Mutating a minibinder against a Bacillales site-specific integrase

The target is a site-specific integrase from Bacillales, possibly a single domain of it.

Target sequence: MIFKHAIRQDLIKTNPTYGFVMPKKHVTVEDIEEDEVKGKFLELNELKTFLRITKEQGLYLDYLCFATLAYTGMRLGEMLALKWTDLDLTKKTIRITKTYYNPNNKGTGYQLLTPKTKKSIRTIMIDDGLVALFKVHKREQMELKMKQRLIYEDQDFIFAENIGHPRVMKQVVLRLQRLMKHSDVDKHITPHSFRHTHTSLLIEAGAGVKEIQERLGHSDINTTMNIYAHMTKNIEEKTSHKFSELTKGLL

Starting binder sequence: DDDDIEDLSIEELDRKMELAFELYKRAMRLAEESGGSDELADAIFEASERYARRLQKEMKKKKAEERQ

The predicted pose of the binder on its target:
């Protein structure tokens, strides 16, 4: 079967020497799929705006939560299950071994589940900026533990609320919705959208599909491939232009 | 110092925790004002965290005994 024949550059650019601007007046299947992918993640400038708004207007844990999701691509449940023993601030790593399960959205009714496959267990590197955020949070959390000492139940959770229980997933969603209203982003963004955002930034940085899958713990490959296809199309167009600029006047 | 915290009441442990917190805040302020290094600040934090964990562990133990 020869689907690969249709992927050639000349099919994508049907007439590059045509010399006219062709505005898209009709919607193709690829155009519809491309719009769906764009709605699944934040562009870099949108992420920058959102993180600034979250830093300025966020409540306790908001900035750390959304910065962590964006900079690691972790599932929300994986992040909420993190304990300080999972984090190595000297080696700058996070070991991801557990997920948070709380179908009733109760502060004390949660469980920590291990993944059914070893491929979801992983260690990822984190950057110095995120390390700095965790260090600040560790100090703030110790102060809170000492101040609330009579009622605080220390279970070593990084993303613990005021008395030591992990954040409820529904609260993260509600906080995200409020912070998004203060942003200029007109998209339906969920916590999972930061995982897609992380994927898009990894692709822009030159990561291959296998590397992305390993970092994300083998997420839905169809979504990853759709984001990759979208970004590859744009990169190819930029590359062709750069080649033309470099070789200008040779022929 | 030989600090036998296992013999303390919950009220005494609470007072020790409050003192530990005030000493931590004072030590951190002094380190900042004197131009202390990040290494000094980390050392103050780590010492304070270790002591606070000891007190919290004993307070939790005493609370469990009182529910008896």
């Amino acid at each position: 079967m020869i689907f690969k024949h249709a992927i050639r550059q000349d099919l994508i650019k049907t007439n590059p020497t045509y010399g006219f601007v062709m505005p898209k007046k009709h919607v193709t299947v690829e155009d519809i799929e491309e719009d769906e992918v764009k709605g699944k993640f934040l562009e870099l400038n949108e992420l920058k705006t959102f993180l600034r708004i979250t830093k300025e207007q966020g409540l306790y844990l908001d900035y750390l939560c959304f910065a962590t999701l964006a900079y690691t691509g972790m599932r929300l449940g994986e992040m909420l299950a993190l304990k300080w023993t999972d984090l190595d601030l000297t080696k700058k790593t996070i070991r991801i071994t557990k997920t948070y399960y709380n179908p009733n959205n109760k502060g004390t009714g949660y469980q920590l589940l291990t993944p059914k496959t070893k491929k979801s267990i992983r260690t990822i590197m984190i950057d110095d900026g995120l390390v700095a955020l965790f260090k600040v949070h560790k100090r703030e959390q110790m102060e809170l533990k000492m101040k609330q000492r009579l009622i605080y139940e220390d279970q070593d959770f990084i993303f613990a609320e005021n008395i030591g229980h992990p954040r409820v997933m529904k609260q993260v969603v509600l906080r995200l919705q409020r912070l998004m209203k203060h942003s200029d982003v007109d998209k339906h963004i969920t916590p999972h959208s930061f995982r897609h955002t992380h994927t898009s930034l990894l692709i822009e940085a030159g990561a291959g599909v296998k590397e992305i899958q390993e970092r994300l713990g083998h997420s839905d490959i169809n979504t990853t491939m759709n984001i990759y296809a979208h970004m590859t199309k744009n990169i190819e167009e930029k590359t062709s232009h750069k080649f033309s600029e470099l070789t200008k006047g040779l022929l | 110092d030989d600090d036998d915290i296992e013999d303390l009441s919950i009220e005494e442990l609470d007072r020790k925790m409050e003192l530990a917190f005030e000493l931590y805040k004072r030590a951190m302020r002094l380190a900042e004002e004197s131009g202390g290094s990040d290494e000094l600040a980390d050392a103050i934090f780590e010492a304070s965290e270790r002591y606070a964990r000891r007190l919290q562990k004993e307070m939790k133990k005493k609370k469990a005994e009182e529910r008896q």

Every structure and binding outcome described here is a computational prediction, not a measurement.

Trial 1 makes F45Q and K63M in the starting binder, the initial baseline. F45 lies against target K138, R139 and M142, while K63 touches target L150 and hydrogen-bonds to its backbone. The pair ranks worse and is dropped. No reliable binding pose emerges. Losing either the aromatic packing or the hydrogen-bond donor could be responsible.

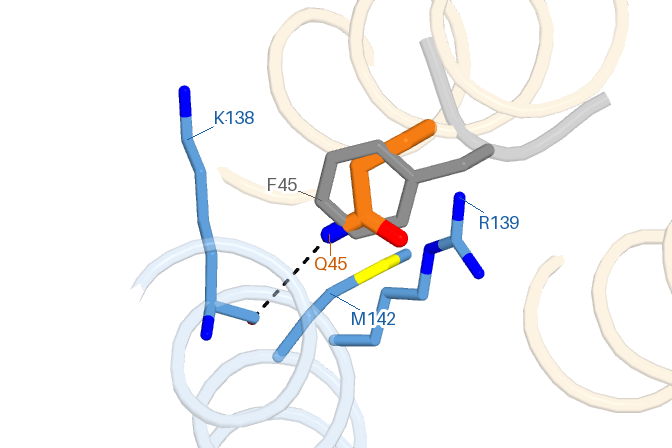
F45Q beside target K138, R139 and M142, with the old side chain gray, the new one orange and target residues blue. Here and below, any dashes link polar atoms that lie close in one sampled model; a bond that most other predictions lack is treated as absent in the text.

Trial 2 is M28H, in the binder's first helix, where methionine only grazes target R139. The mutation is expected to hurt, so M28 stays. The variant cannot be placed with confidence, which so marginal a contact does not readily explain.

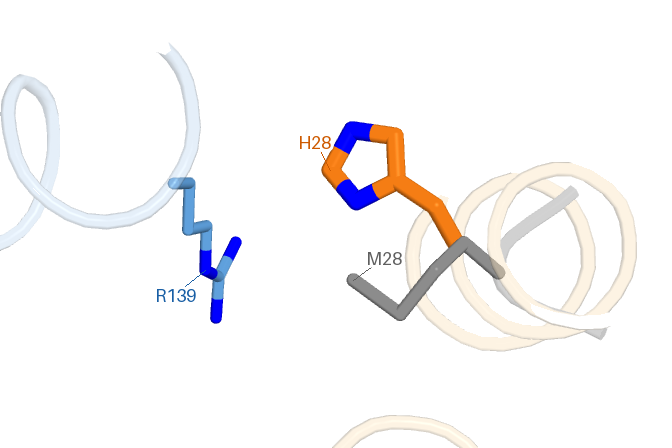
M28H near target R139, with the variant overlaid on the baseline pose.

Trial 3 combines F21Y, R53K and K63R. F21 rests on target E143 and M146. R53 forms salt bridges with target D154 and D156 but sits near the positive K145, and K63 bonds to the target's L150 backbone. The ranking is about the same, and the baseline stands. Y21 extends its packing to target K147, while K53 and R63 keep only glancing contacts. Other contacts come and go across the interface, so gains may offset losses.

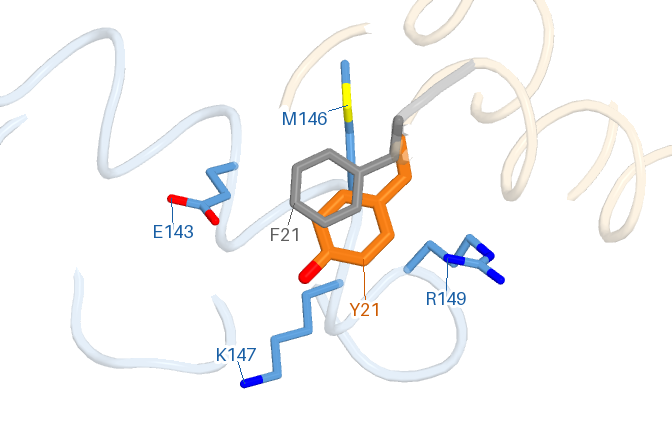
F21Y with target E143, M146, K147 and R149.

Trial 4, D14E, lengthens a first-helix aspartate that forms a salt bridge with target R149 and touches L150. It is predicted to weaken binding greatly and is discarded. The pose becomes uncertain. Since the charge is unchanged, the likely issue is geometry: an extra methylene may carry the carboxylate out of position.

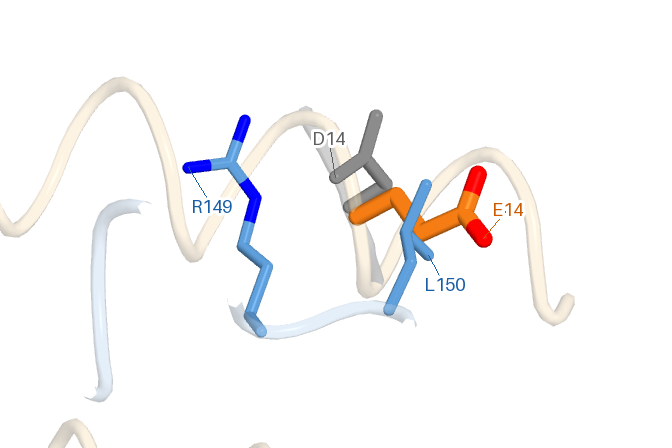
D14E overlaid on the baseline pose, beside target R149 and L150.

Trial 5 pairs L40V, at a second-helix position with no consistent target contact, with K63Q, at the lysine that bonds to target L150. Predicted binding hardly changes, and neither is kept. Q63 preserves the backbone hydrogen bond, suggesting that a neutral donor can serve here. The salt bridges from binder D42 to target R139 and from binder R53 to target D156 disappear, while binder M28 settles against target R139.

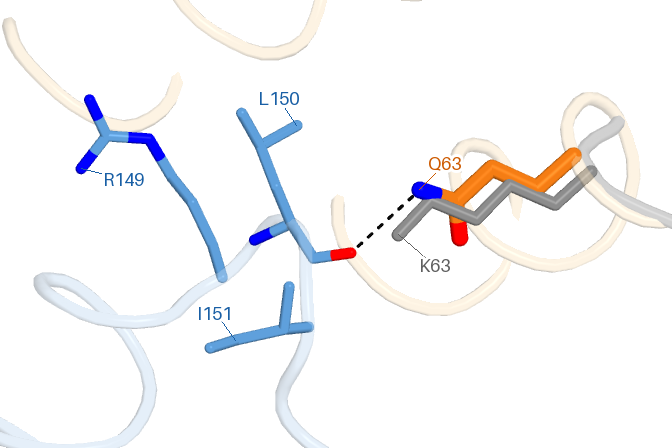
K63Q next to target R149, L150 and I151.

Trial 6 introduces Y24S and E49V. Y24, on the first helix, covers target M142 and E143, and E49 meets the same methionine from the second helix. The variant ranks far worse and is set aside. It has no dependable pose. Shrinking both side chains plausibly leaves target M142 poorly enclosed, though their separate effects are unknown.

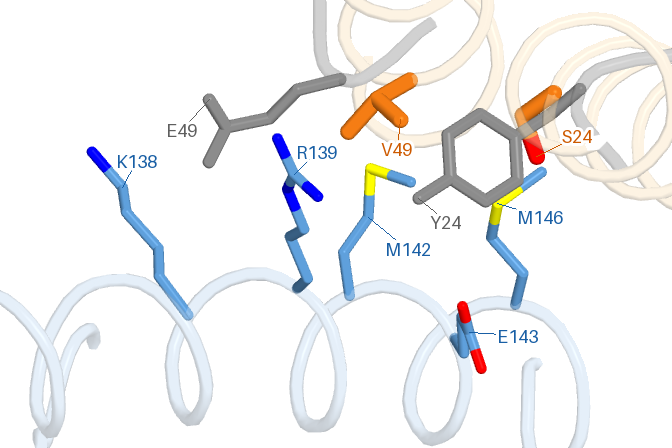
Y24S and E49V overlaid on the baseline pose, with target K138, R139, M142, E143 and M146.

Trial 7 tests A20G and K63Y. A20 brushes target M146, and K63 donates its hydrogen bond to target L150. Together they are expected to hurt, and the baseline is retained. The binder's placement is unresolved. Glycine may loosen the first helix, or tyrosine may fit poorly where the flexible lysine reaches the target backbone.

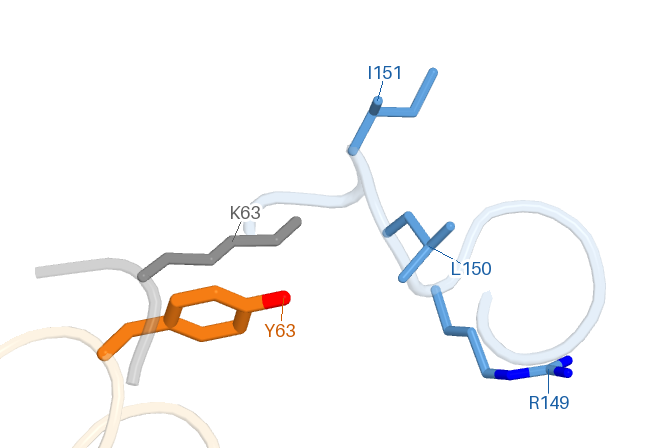
K63Y beside target R149, L150 and I151.

Trial 8 joins F21Y with Q56Y. F21 contacts target E143 and M146, and Q56, on the second helix, hydrogen-bonds to the backbone of target K145. The pair is predicted to strengthen binding greatly and becomes the baseline. Y21 adds contact with target K147. Y56 lies against target D154 and hydrogen-bonds to the backbone of Y152 and D154. Binder R53 loses its salt bridges but also its unfavorable proximity to target K145. A rigid ring tipped with a hydroxyl seems well suited to reaching the target's loop, although neither mutation is tested alone.

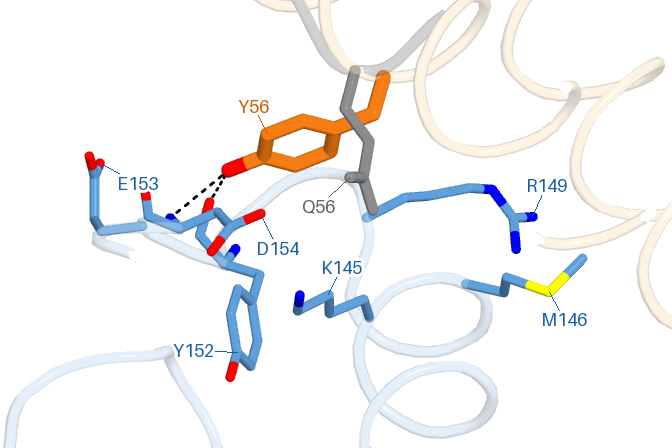
Q56Y among target K145, M146, R149, Y152, E153 and D154.

Trial 9 makes E18A, A52N and K60E. E18 forms a salt bridge with target R149, A52 sits on target M146, and K60 now hydrogen-bonds to the backbone of target Y152. This combination ranks far worse and is dropped. A18 and E60 retain only faint contacts, while N52 still meets the methionine. Alanine cannot pair with arginine, and glutamate cannot donate to a backbone carbonyl, so both losses may contribute, as may the larger polar group at 52.

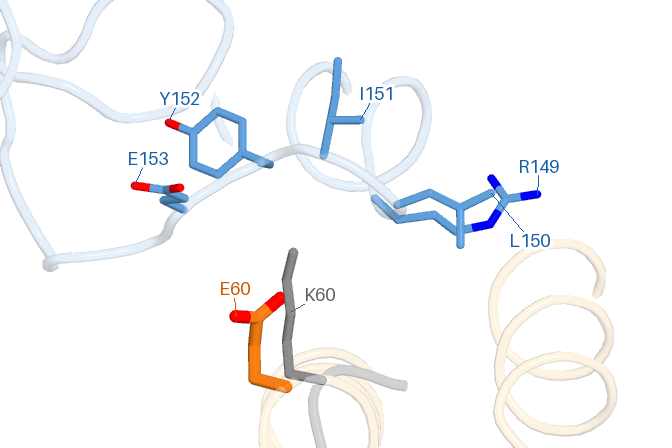
K60E with target R149, L150, I151, Y152 and E153.

Trial 10 is F45M alone, replacing the ring that spans target K138, R139 and M142. It is expected to hurt badly, and F45 remains. No convincing pose is found. Methionine is still hydrophobic, so the site probably needs the broad, flat shape of phenylalanine, a reading that also fits the glutamine variant in trial 1.

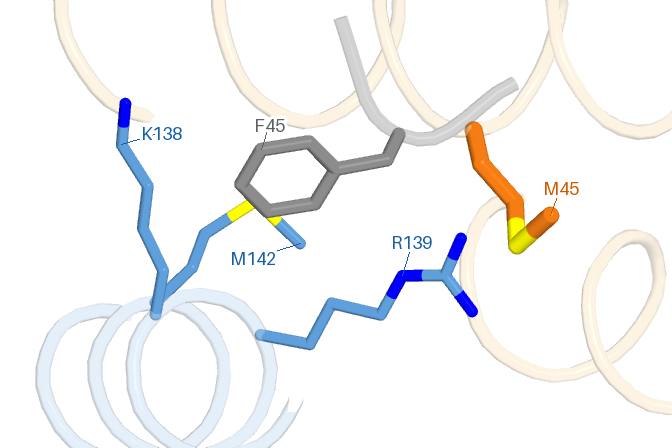
F45M overlaid on the baseline pose, near target K138, R139 and M142.

Trial 11 brings together D7A, Y21L and E49L. D7 is a loop residue without lasting target contact, Y21 lies across target E143, M146 and K147, and E49 touches target M142. The variant ranks better, and all three carry forward. L21 and L49 keep the same partners, A7 stays out of the interface, and binder K60 gains a hydrogen bond to the target's L150 backbone. Leucine may suit target M142 better than a charged glutamate does, but the gain cannot be assigned to one mutation.

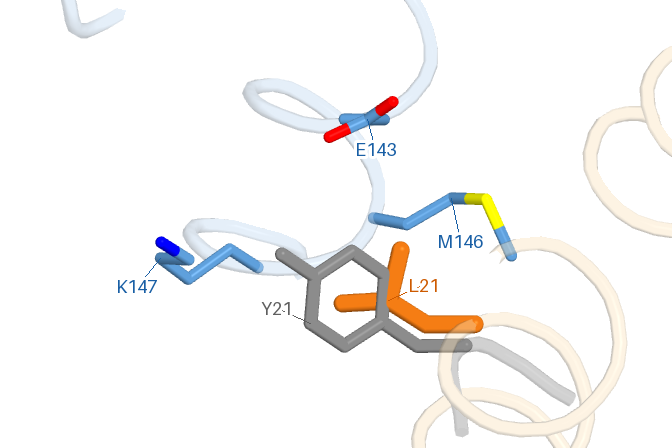
Y21L against target E143, M146 and K147.

Trial 12, A52S, adds a hydroxyl to the second-helix alanine facing target M146. It is expected to help and joins the baseline. S52 keeps that contact, with no hydrogen bond of its own to the target. Binder D14 gains a backbone hydrogen bond with target R149 and contact with L150, and binder Y56 now leans on target K145, while binder K60 loses its bond to target L150. The benefit may come indirectly, from a subtle change in how the helices sit.

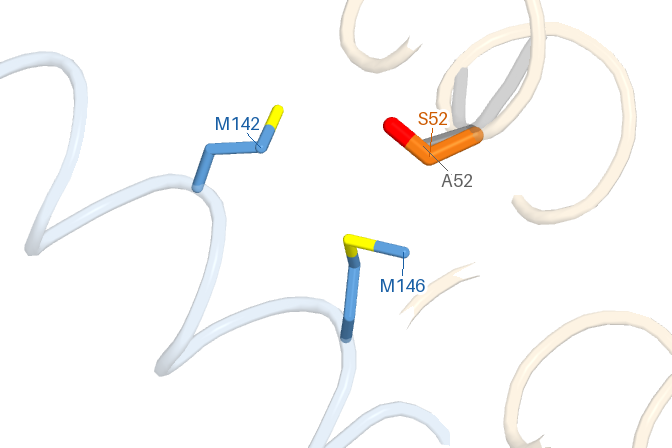
A52S beside target M142 and M146.

Trial 13 changes charges with L21K and R53E. L21 rests on target E143, M146 and K147, and R53 now lies near the likewise positive target K138. Predicted binding is far weaker, and neither is kept. The complex has no trustworthy pose. Any relief of repulsion at 53 may be outweighed by placing a lysine against target M146 and K147, though either mutation could be at fault.

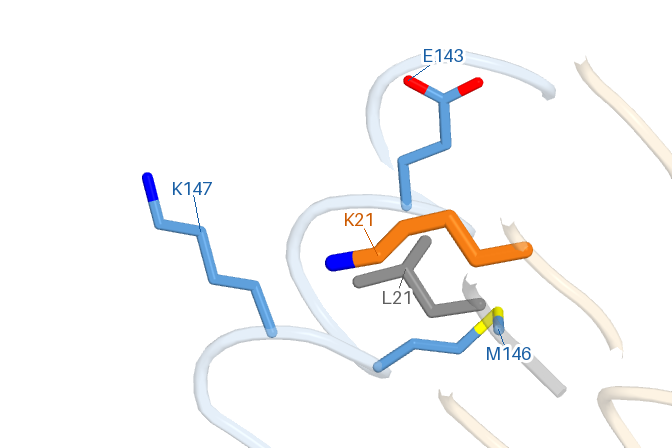
L21K with target E143, M146 and K147.

Trial 14 tries A27Q and D38E, one on each helix, neither in regular contact with the target. The ranking barely moves, and the baseline is unchanged. The new side chains also stay unengaged, which probably explains the indifference.

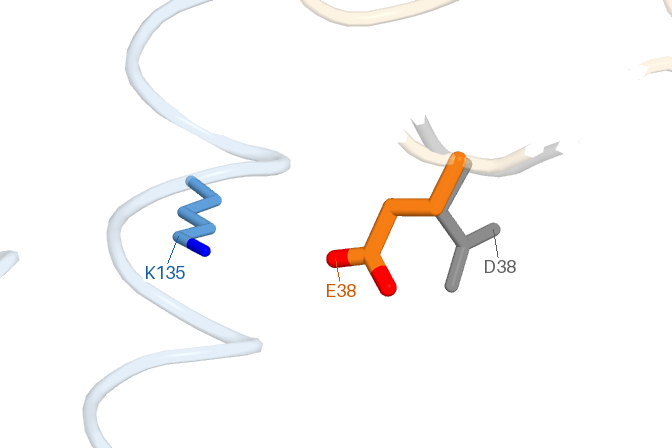
D38E and target K135.

Trial 15 is M59I, at a second-helix methionine lying along target R149 and L150. It is expected to make little difference and is not adopted. I59 holds on to target R149 but loses L150, so that contact appears dispensable at this position.

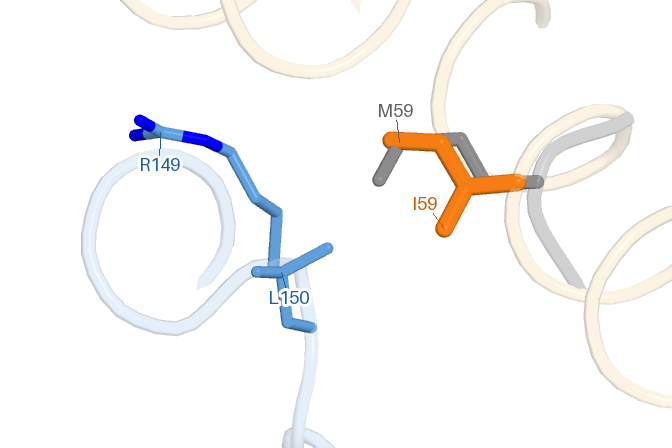
M59I near target R149 and L150.

Trial 16 combines A41H with K63Q. A41 skims target R139, and K63 still bonds to the target's L150 backbone. The variant ranks about level with the baseline, which stays. H41 remains peripheral, and Q63 again preserves the hydrogen bond. Binder K60 adds bonds to the backbone of target R149 and L150, a reminder that extra contacts need not improve a prediction.

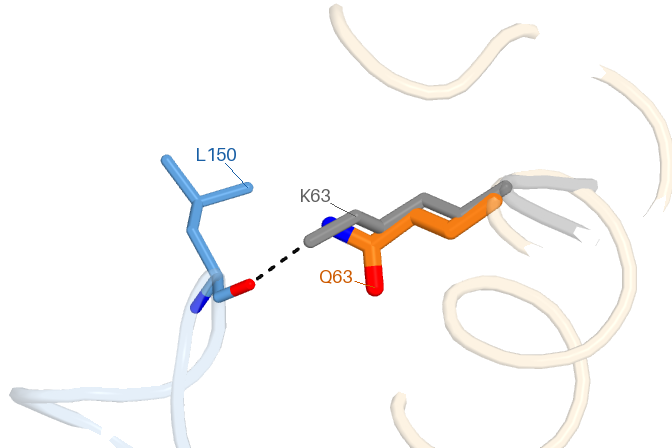
K63Q beside target L150.

Trial 17, M59W, puts an indole ring in place of the methionine on target R149 and L150. It is predicted to weaken binding sharply and is discarded. W59 touches the same residues, but the binder shifts. Binder D14 loses its backbone bond with target R149 and its contact with L150, and binder Y24 leaves target M142 for R139. Binder S48 and L49 pick up target R139 and K138, respectively. The bulky ring probably levers the helices into a poorer fit.

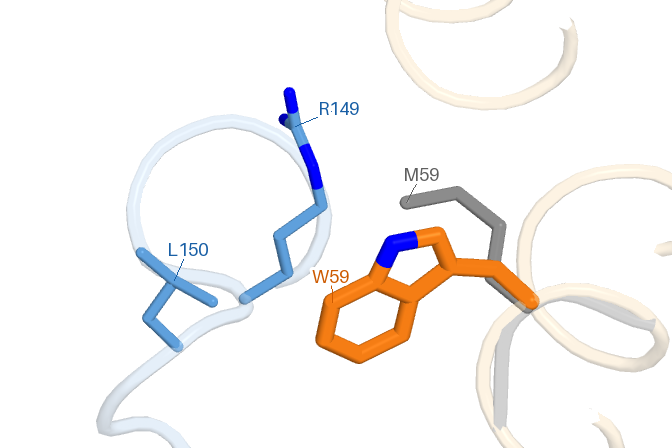
M59W at target R149 and L150, with the old binder overlaid on the new pose.

Trial 18 makes S34A in the first helix and E66L in the second, where neither original residue holds a target contact. Predicted binding is essentially unchanged, and neither is carried forward. Both replacements remain outside the interface. Binder K25 comes near the positive target K147, with no evident net cost.

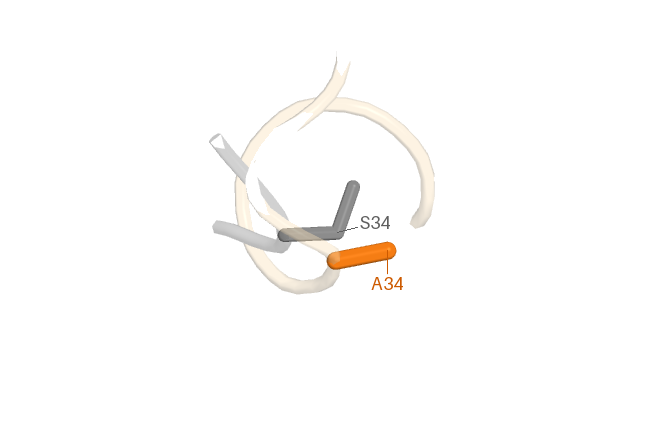
S34A, with no target residue close enough to draw.

The best design overall is the baseline from trial 12, which ranks far better than the start and has a confidently predicted interface. Relative to the start, it carries D7A, F21L, E49L, A52S and Q56Y.

Final binder sequence: DDDDIEALSIEELDRKMELALELYKRAMRLAEESGGSDELADAIFEASLRYSRRLYKEMKKKKAEERQ

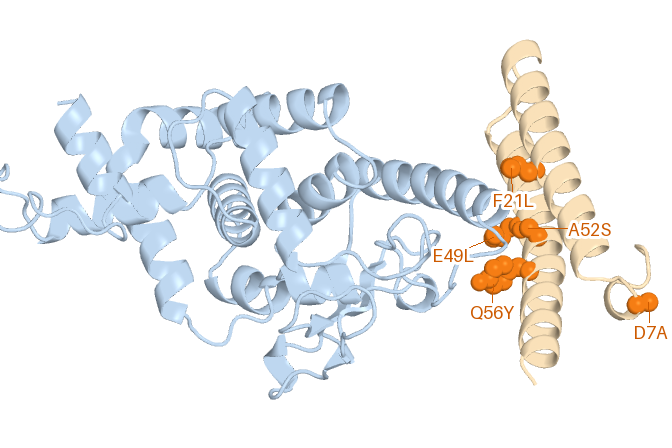
The final complex, with the target pale blue, the binder pale orange and side chains that differ from the start as orange spheres.

The predictions favor a binder that encloses M142 and M146 on the target helix with largely nonpolar surfaces. On the binder, that means phenylalanine at 45, with Y24 and L49 around target M142, and M17, an uncharged packing residue such as leucine at 21 and a small residue at 52 around target M146. Serine ranks above alanine at 52.

Along the target's adjoining loop, the predictions favor well-placed polar groups. Binder D14 and E18 pair with target R149, with the shorter acid strongly preferred at 14. Binder Y56 reaches the backbone of target Y152 and D154, binder K60 bonds to target Y152, and either lysine or glutamine at 63 can bond to target L150.

The clearest things to avoid are methionine at 45, glutamate at 14, histidine at 28 and tryptophan at 59, where methionine or isoleucine fits. Combined mutations also argue, less directly, against shrinking Y24, putting lysine at 21 or removing the polar contacts of E18 and K60. Changes confined to positions away from the interface are expected to do little.